Designing a minibinder against TtuA

A phenylalanine on a short helix is the lone aromatic residue of this site on the HTH-type transcriptional regulator TtuA. Around it lie a helix rich in serine, glutamine and lysine, and a positively charged hairpin.

The target sequence: MSFGFDLDLLKTFAAVVDCSGFTKAAERVHLTQSTVSQQIKKLEVNLGTSLLRRDKSTGTVETTEAGELLLSYARKILAMADEAAEVMRRPSAPRMVRLGVPEDFAGRRLIDLLSGFSAASPHIRLDTVSGWSTELRRLLDAGEIDLALIKREPGDGACLASWKEELLWVESATRPVETDPVPLAVFPVGCIYRDRAIRAIERSGRRWRIAYTSQGLMGVQAAVASGLGISLLPSDAVLSEHRKLDQLDGFDDQPASEMALVKGRASLSAEAQSVGQFLADSLGS

The 87-residue starting binder: SWYDFWYDPDTGELTYIEDAPENENALMVDDFLDEEEARELLEIAQSAEDEEELERRLRAWMEKYYGGNEEFFREAFAVLRRFLRRR

Backbone model:
């Protein structure tokens, strides 16, 4: 063991600080004063530094600089230990389901979804991680998430459910841009919208440049609104500050893309199946 | 190099040491003392003839070295009173 302390030593140390002395601390942790003193001395020896001192002006027990630092960590460690114990004492411990979501799904839609799911299934803890298709696929394959909403080309693999997404070319509603080369405001490599935008421009024989890149939908939306570049976005992501571009503007309509609910290779737990069904019901309506 | 001051109710002895006592029943009188503070406290406890003298001298000692704290004073006095009564 390389820590030099355990939970009991940290608890005793925190109690002595909180009580400003050994007598009340001993009562709080249900130990004798001698045992509390032994534990503090052991902690100081193990760590090679003094943790406590008497303030000569008040006569109270206070932390040294090292003690103050240790105390900040001790409170976090003890709080985490308390949380873990509480979770384990529940008659029906919450079941965790990890869900991958695309970056443009976050925000209001995610909050609304989580609120609805929590009301419907309070015994299931739903944790989320954001990413684009390549990263979410990696996490699924590694077993680090159970389910993911993946943005992909229609029919690109198995899925539990899928939804079409209409894609629109957009620019600023008020600040049109020069399009030779086409300035693109895009998500990172691995995003289907980026790949489609670049390929569509190239197929039209036009040149392009990356004017802006953001992992977040709000960053891309803001870049388009400000006239920094144009983008290919799902219709649900288009803002009032955006203007749709069409064939008259030199931008051909794009086929729909797909958002798909995907699992890894392992069979889903009953809890994960419940999450999958909730998503299918909620997003399909 | 800080000392803690202890009363051992099993032996009736007072001591000040840098380490913790082995007797789990030992009662702490005061903590984080330098040697001069601890030596003076021992002399007060061993030479006081009654509880009134002990209280007066202990209070003066605490005021001399760190301004006193009424809670610590009462805790220290309670332990040293046990020593005095056994003596």
């Amino acid at each position: 063991m390389s820590f030099g302390f355990d939970l009991d030593l940290l608890k005793t140390f925190a109690a002595v600080v909180d009580c400003s002395g050994f007598t009340k601390a001993a009562e709080r942790v249900h130990l004798t004063q001698s045992t509390v003193s032994q534990q503090i001395k052991k902690l100081e020896v193990n760590l090679g530094t003094s943790l406590l001192r008497r303030d000569k002006s008040t006569g109270t027990v206070e932390t040294t600089e090292a003690g103050e630092l240790l105390l900040s960590y001790a409170r976090k460690i003890l709080a985490m230990a308390d949380e873990a114990a509480e979770v384990m004492r529940r008659p029906s411990a919450p079941r965790m389901v990890r869900l991958g979501v695309p970056e443009d799904f976050a925000g209001r839609r995610l909050i609304d979804l989580l609120s609805g799911f929590s009301a419907a299934s309070p015994h299931i803890r739903l944790d989320t991680v954001s990413g684009w298709s390549t990263e979410l696929r990696r996490l699924l394959d590694a077993g680090e998430i159970d389910l993911a909403l993946i943005k992909r080309e229609p029919g690109d693999g198995a899925c539990l459910a899928s939804w079409k997404e209409e894609l629109l070319w957009v620019e600023s509603a008020t600040r049109p841009v020069e399009t030779d080369p086409v300035p693109l405001a895009v998500f990172p490599v691995g995003c289907i919208y980026r790949d489609r935008a670049i390929r569509a421009i190239e197929r039209s024989g036009r040149r392009w440049r990356i004017a802006y890149t953001s992992q977040g939908l709000m960053g891309v939306q803001a870049a388009v609104a400000s006239g920094l570049g144009i983008s290919l976005l799902p219709s649900d992501a288009v803002l009032s500050e955006h203007r749709k571009l069409d064939q008259l503007d030199g931008f051909d309509d794009q086929p729909a893309s797909e958002m798909a609910l995907v699992k890894g290779r392992a069979s889903l737990s009953a809890e994960a199946q419940s999450v999958g069904q909730f998503l299918a019901d909620s997003l399909g309506s | 190099s800080w000392y803690d001051f202890w009363y051992d109710p099993d032996t009736g002895e007072l001591t000040y040491i840098e380490d913790a006592p082995e007797n789990e029943n030992a009662l702490m009188v005061d903590d984080f003392l330098d040697e001069e503070e601890a030596r003076e406290l021992l002399e007060i406890a061993q030479s006081a003839e009654d509880e009134e003298e002990l209280e007066r001298r202990l209070r003066a000692w605490m005021e001399k070295y760190y301004g006193g704290n009424e809670e610590f004073f009462r805790e220290a006095f309670a332990v040293l009173r046990r020593f005095l009564r056994r003596r």

All structures and outcomes here were computed, with each mutation's effect inferred from a predicted interface rather than measured.

The first step, p.Ala26Leu, enlarged a binder loop residue with no steady target contact. The variant was expected to be a weaker binder. It could not be placed reliably, and the contacts offered no explanation.

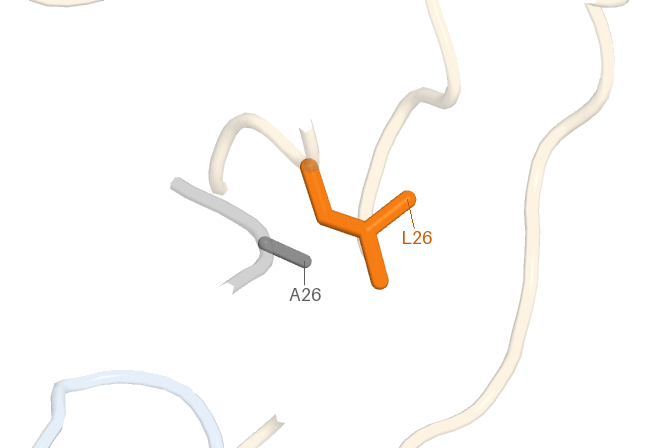
The p.Ala26Leu variant overlaid on the earlier pose, with the old side chain gray, the new one orange and no target residue (blue in close-ups) near enough to draw. Here and below, any dashes link polar atoms that lie close in one sampled model; a bond that most other predictions lack is treated as absent in the text.

Next, p.Glu24Asp was paired with p.Phe32Trp. In binder loops, Glu24 grazed the target's Thr32, Ser34 and Thr35, while Phe32 rested against its Phe22, Leu52, Arg53 and Val61. The prediction was a weaker binder, with no dependable pose. Tryptophan may have been too bulky for that largely hydrophobic patch, though the aspartate could also have contributed.

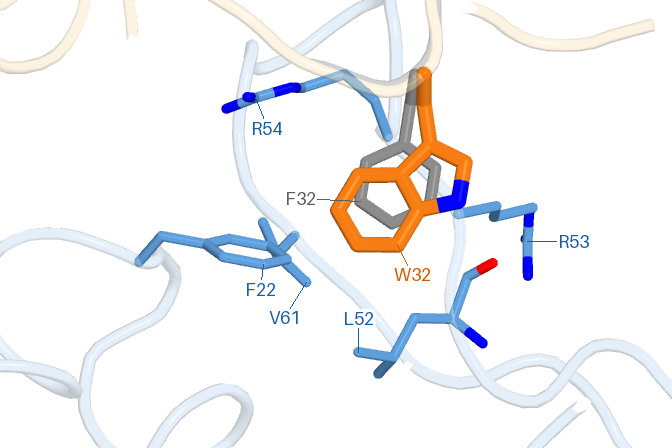
p.Phe32Trp beside the target's Phe22, Leu52, Arg53, Arg54 and Val61.

The third step combined p.Tyr65Glu and p.Phe72Val, both in helices. Tyr65 brushed the target's Lys56, and Phe72 lay on Gly59 and Thr60 of its hairpin. A much weaker binder was expected, and its placement was uncertain. Valine may have been too short to cover the hairpin, but the two mutations could not be separated.

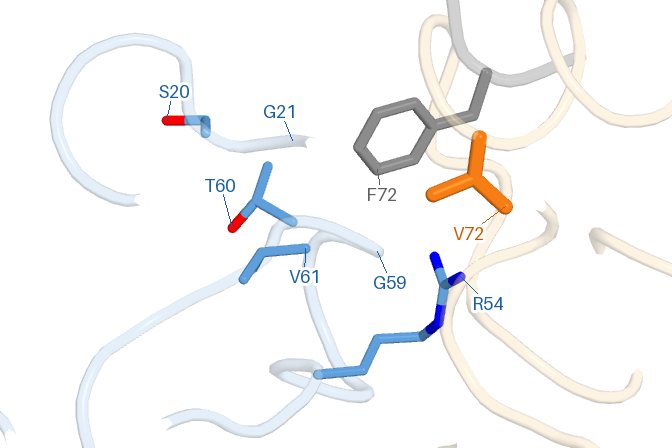
p.Phe72Val overlaid on the earlier pose, near the target's Arg54, Gly59, Thr60 and Val61.

Then came p.Ile17Ser, at a strand position without steady target contact, and p.Phe32Leu, on the patch around the target's Phe22. This variant was expected to be a much stronger binder and became the best design so far. Leu32 kept all of the phenylalanine's partners, and Ser17 grazed the target's Lys41. The binder's Met28 gained packing against Gln33, its Asp31 against Phe22, and its Tyr66 formed a backbone-to-backbone hydrogen bond with Gly59. A smaller hydrophobic side chain may have let the binder settle closer, although neither mutation was tested alone.

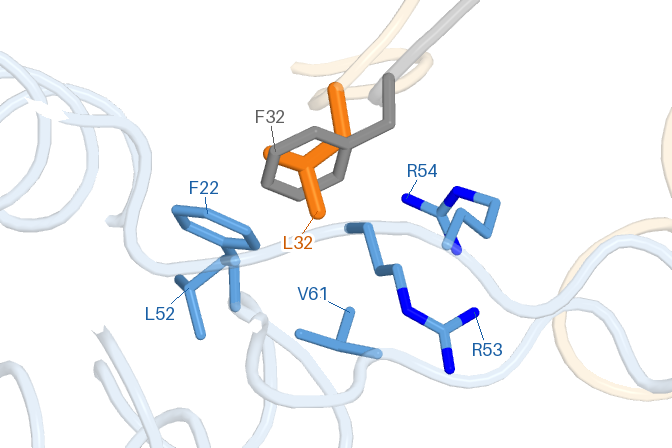
p.Phe32Leu among the target's Phe22, Leu52, Arg53, Arg54 and Val61.

With both mutations carried forward, the fifth step added p.Glu37Arg and p.Tyr65Asp. The helical Glu37 formed a salt bridge with the target's Lys56, which Tyr65 only skimmed. The result was expected to be a weaker binder. Arg37 found no steady partner, Asp65 took over the backbone bond to the target's Gly59 from Tyr66, and the binder's Pro21 stopped packing against Ser34. Reversing a charge opposite a lysine was the likeliest cost.

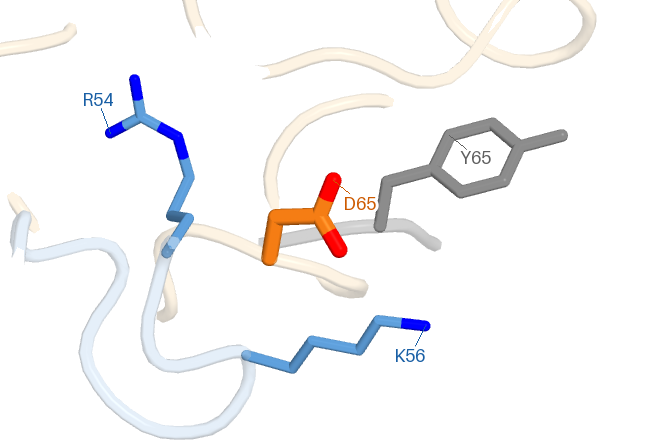
p.Tyr65Asp near the target's Arg54 and Lys56.

The mutation p.Tyr66His altered a helix residue that lay against the target's Arg54, Lys56 and Gly59 and bonded to the Gly59 backbone. Modelling pointed to a much weaker binder, with no settled pose. The smaller, more polar histidine probably covered the long hydrocarbon stems of arginine and lysine poorly.

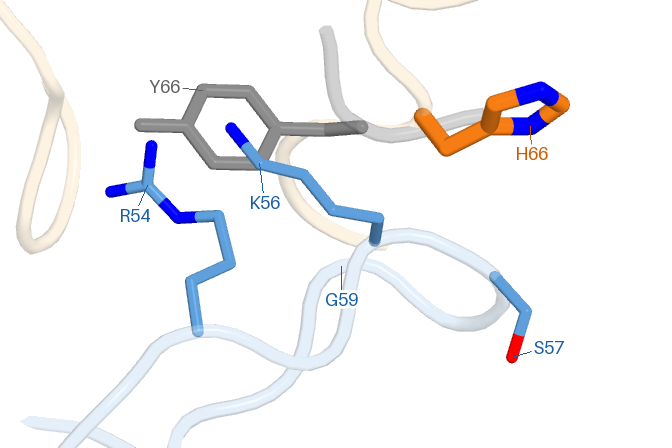
p.Tyr66His beside the target's Arg54, Lys56, Ser57 and Gly59.

The seventh step joined p.Tyr66Asn, at that same hairpin contact, to p.Asn69Trp, whose loop asparagine hydrogen-bonded to the backbone of the target's Thr58. This too was expected to be a much weaker binder and lacked a reliable pose. Losing the ring at 66, or replacing a small hydrogen-bonding group with a bulky one at 69, could each have been responsible.

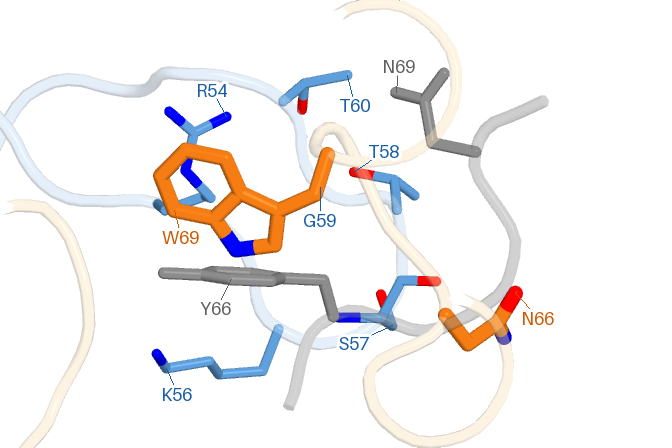
p.Tyr66Asn and p.Asn69Trp overlaid on the earlier pose, by the target's Arg54, Lys56, Thr58 and Gly59.

With p.Glu75Ala, a helix residue in glancing contact with the target's Thr23 was trimmed. The variant was expected to be a comparable binder and was not kept. Ala75 had no steady contact, while the binder's Phe72 gained one with the target's Val61. The glutamate apparently contributed little.

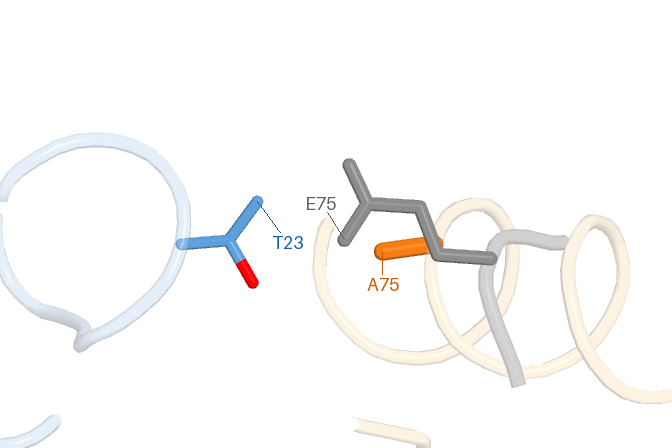
p.Glu75Ala near the target's Thr23.

The ninth step, p.Tyr65Phe, removed the hydroxyl from the ring that skimmed the target's Lys56. Predicted binding was about unchanged, and the best design so far stood. Phe65 made the same faint contact, suggesting that the hydroxyl was dispensable.

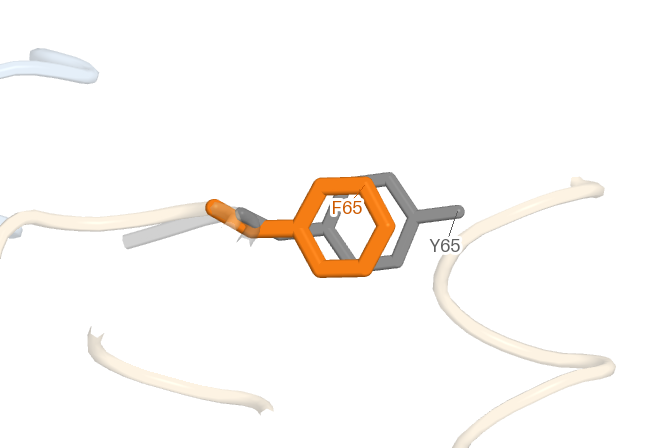
p.Tyr65Phe, with no target residue near enough to draw.

Next, p.Ala20Asp changed a loop alanine nestled against Ser37, Gln38 and Lys41 of a target helix. A much weaker binder was expected, with no trustworthy placement. Despite the nearby lysine, there was probably too little room and water for a carboxylate.

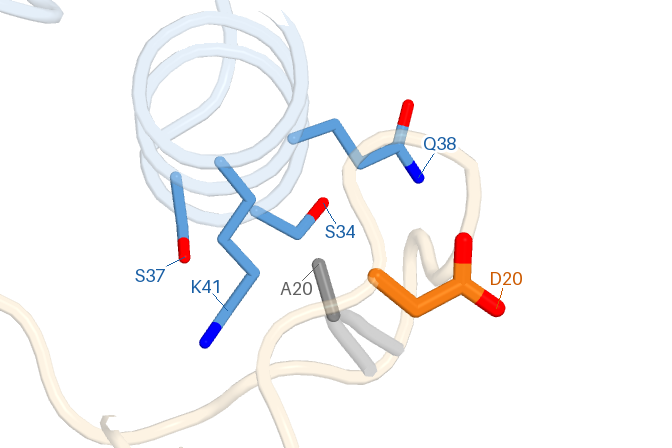
p.Ala20Asp overlaid on the earlier pose, against the target's Ser34, Ser37, Gln38 and Lys41.

The eleventh step made p.Asp4Tyr and p.Asp31Asn. Asp4, on the binder's first strand, had a hydrogen bond to the target's Ser37 and a salt bridge to Lys41; Asp31, in a loop, touched the target's Phe22 and made a backbone hydrogen bond with Arg54. The pair was expected to give a much weaker binder, and no firm pose emerged. Removing two negative charges from a surface facing basic residues was a plausible cause.

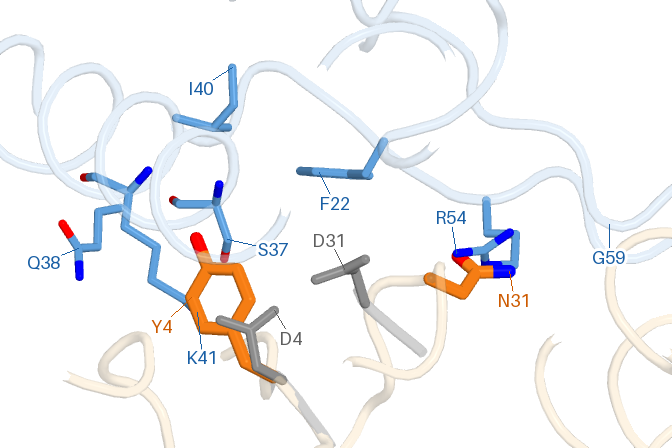
p.Asp4Tyr and p.Asp31Asn overlaid on the earlier pose, near the target's Phe22, Ser37, Lys41 and Arg54.

The loop mutations p.Asn23Gln and p.Glu24Leu followed. Asn23 brushed the target's Ser34, and Glu24 its Thr32, Ser34 and Thr35. The prediction was a much weaker binder that could not be docked with confidence. Such light contacts did not explain the loss, though the loop's shape may have changed.

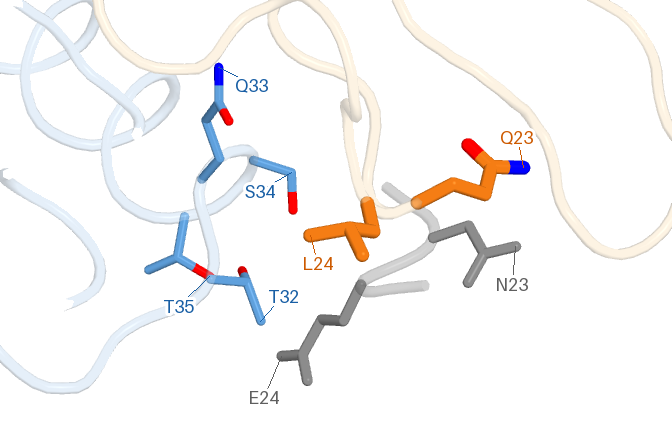
p.Asn23Gln and p.Glu24Leu overlaid on the earlier pose, near the target's Thr32, Gln33, Ser34 and Thr35.

The thirteenth step paired p.Trp2Ile with p.Asn23Ser, again at the residue brushing the target's Ser34. Trp2, near the binder's N-terminus, spanned the target's Phe22, Ile40, Lys41 and Glu44, hydrogen-bonding to the latter two. This variant was expected to be a much weaker binder. Ile2 only grazed Lys41, and the binder's Met28 lost its packing against Gln33, although Ser23 gained a backbone hydrogen bond with Ser34 and Glu75 packed against Thr23. The missing indole, with its broad face and hydrogen-bond donor, probably outweighed those gains.

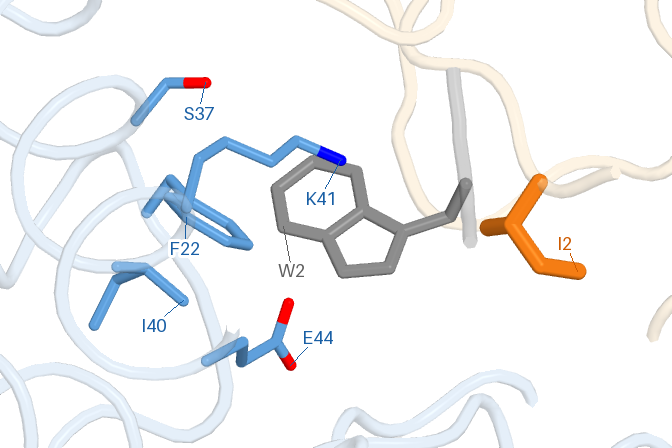
p.Trp2Ile beside the target's Phe22, Ser37, Ile40, Lys41 and Glu44.

Then p.Tyr66Phe took the hydroxyl off the ring lying on the target's Arg54, Lys56 and Gly59. It was expected to be a stronger binder and became the best design so far. Phe66 retained those contacts and the backbone bond. The binder's Pro21 gained a backbone hydrogen bond with Ser34, its Glu24 packed against Thr32, and its Asn69 against Gly59. Together with the histidine and asparagine variants, this suggested a preference for a nonpolar ring.

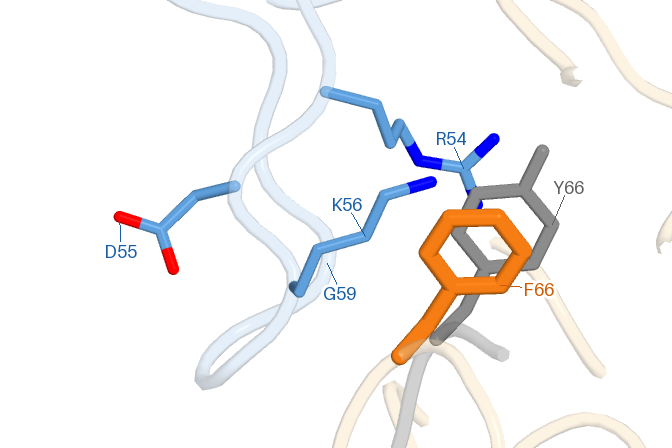
p.Tyr66Phe against the target's Arg54, Asp55, Lys56 and Gly59.

On that design, p.Asp4Phe was combined with p.Glu52Asp. Asp4 hydrogen-bonded to the target's Ser37, while the helical Glu52 had no steady target contact. A much weaker binder was expected. Asp52 made no steady contact either, and Phe4 pressed against the target's Ser37 and Lys41. The binder's Glu22, Glu24 and Met28 gained contacts with the target's Gln38 or Ser34, but Trp2 lost its packing against Phe22 and Ile40 and its backbone bond with Lys41. The new ring may have displaced the tryptophan.

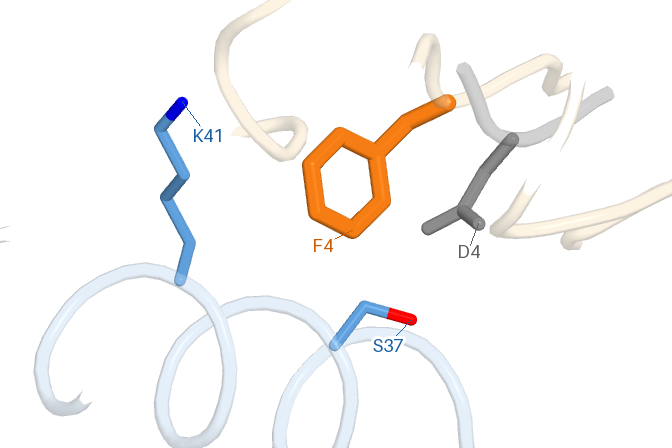
p.Asp4Phe beside the target's Ser37 and Lys41.

The best design overall carried p.Ile17Ser, p.Phe32Leu and p.Tyr66Phe. It had a confidently modelled interface and was expected to be a much stronger binder than the start.

Its sequence: SWYDFWYDPDTGELTYSEDAPENENALMVDDLLDEEEARELLEIAQSAEDEEELERRLRAWMEKYFGGNEEFFREAFAVLRRFLRRR

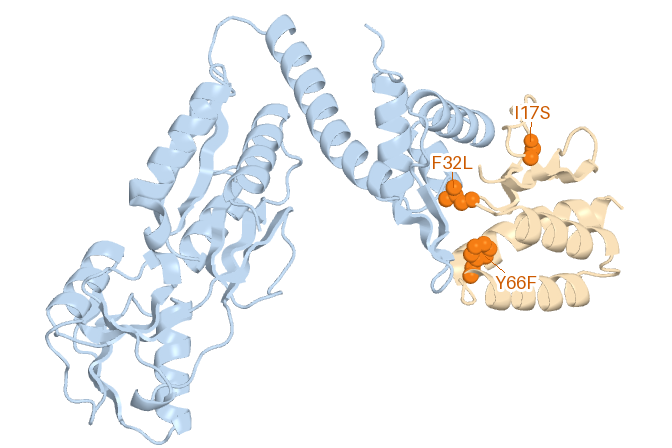
The final complex, with the target pale blue, the binder pale orange and the side chains that differ from the start as orange spheres.

For this target, the predictions favored hydrophobic anchors on the binder: tryptophan at 2 between the target's Phe22 and Glu44, leucine at 32 (alongside serine at 17) on the Phe22, Leu52 and Val61 patch, and phenylalanines at 66 and 72 on the hairpin. They favored a small residue at 20, aspartate at 4 facing the target's Ser37, and acids at 31 and 37 facing its Arg54 and Lys56. Of these preferences, only those at 20 and 66 rested on single mutations. Binder positions 65 and 75 tolerated phenylalanine and alanine, respectively. The predictions argued against a polar side chain at 66, aspartate at 20 and leucine at 26 and, less certainly, against rings at 4, tryptophan at 32 or 69, a positive charge at 37 and changes at 23 and 24.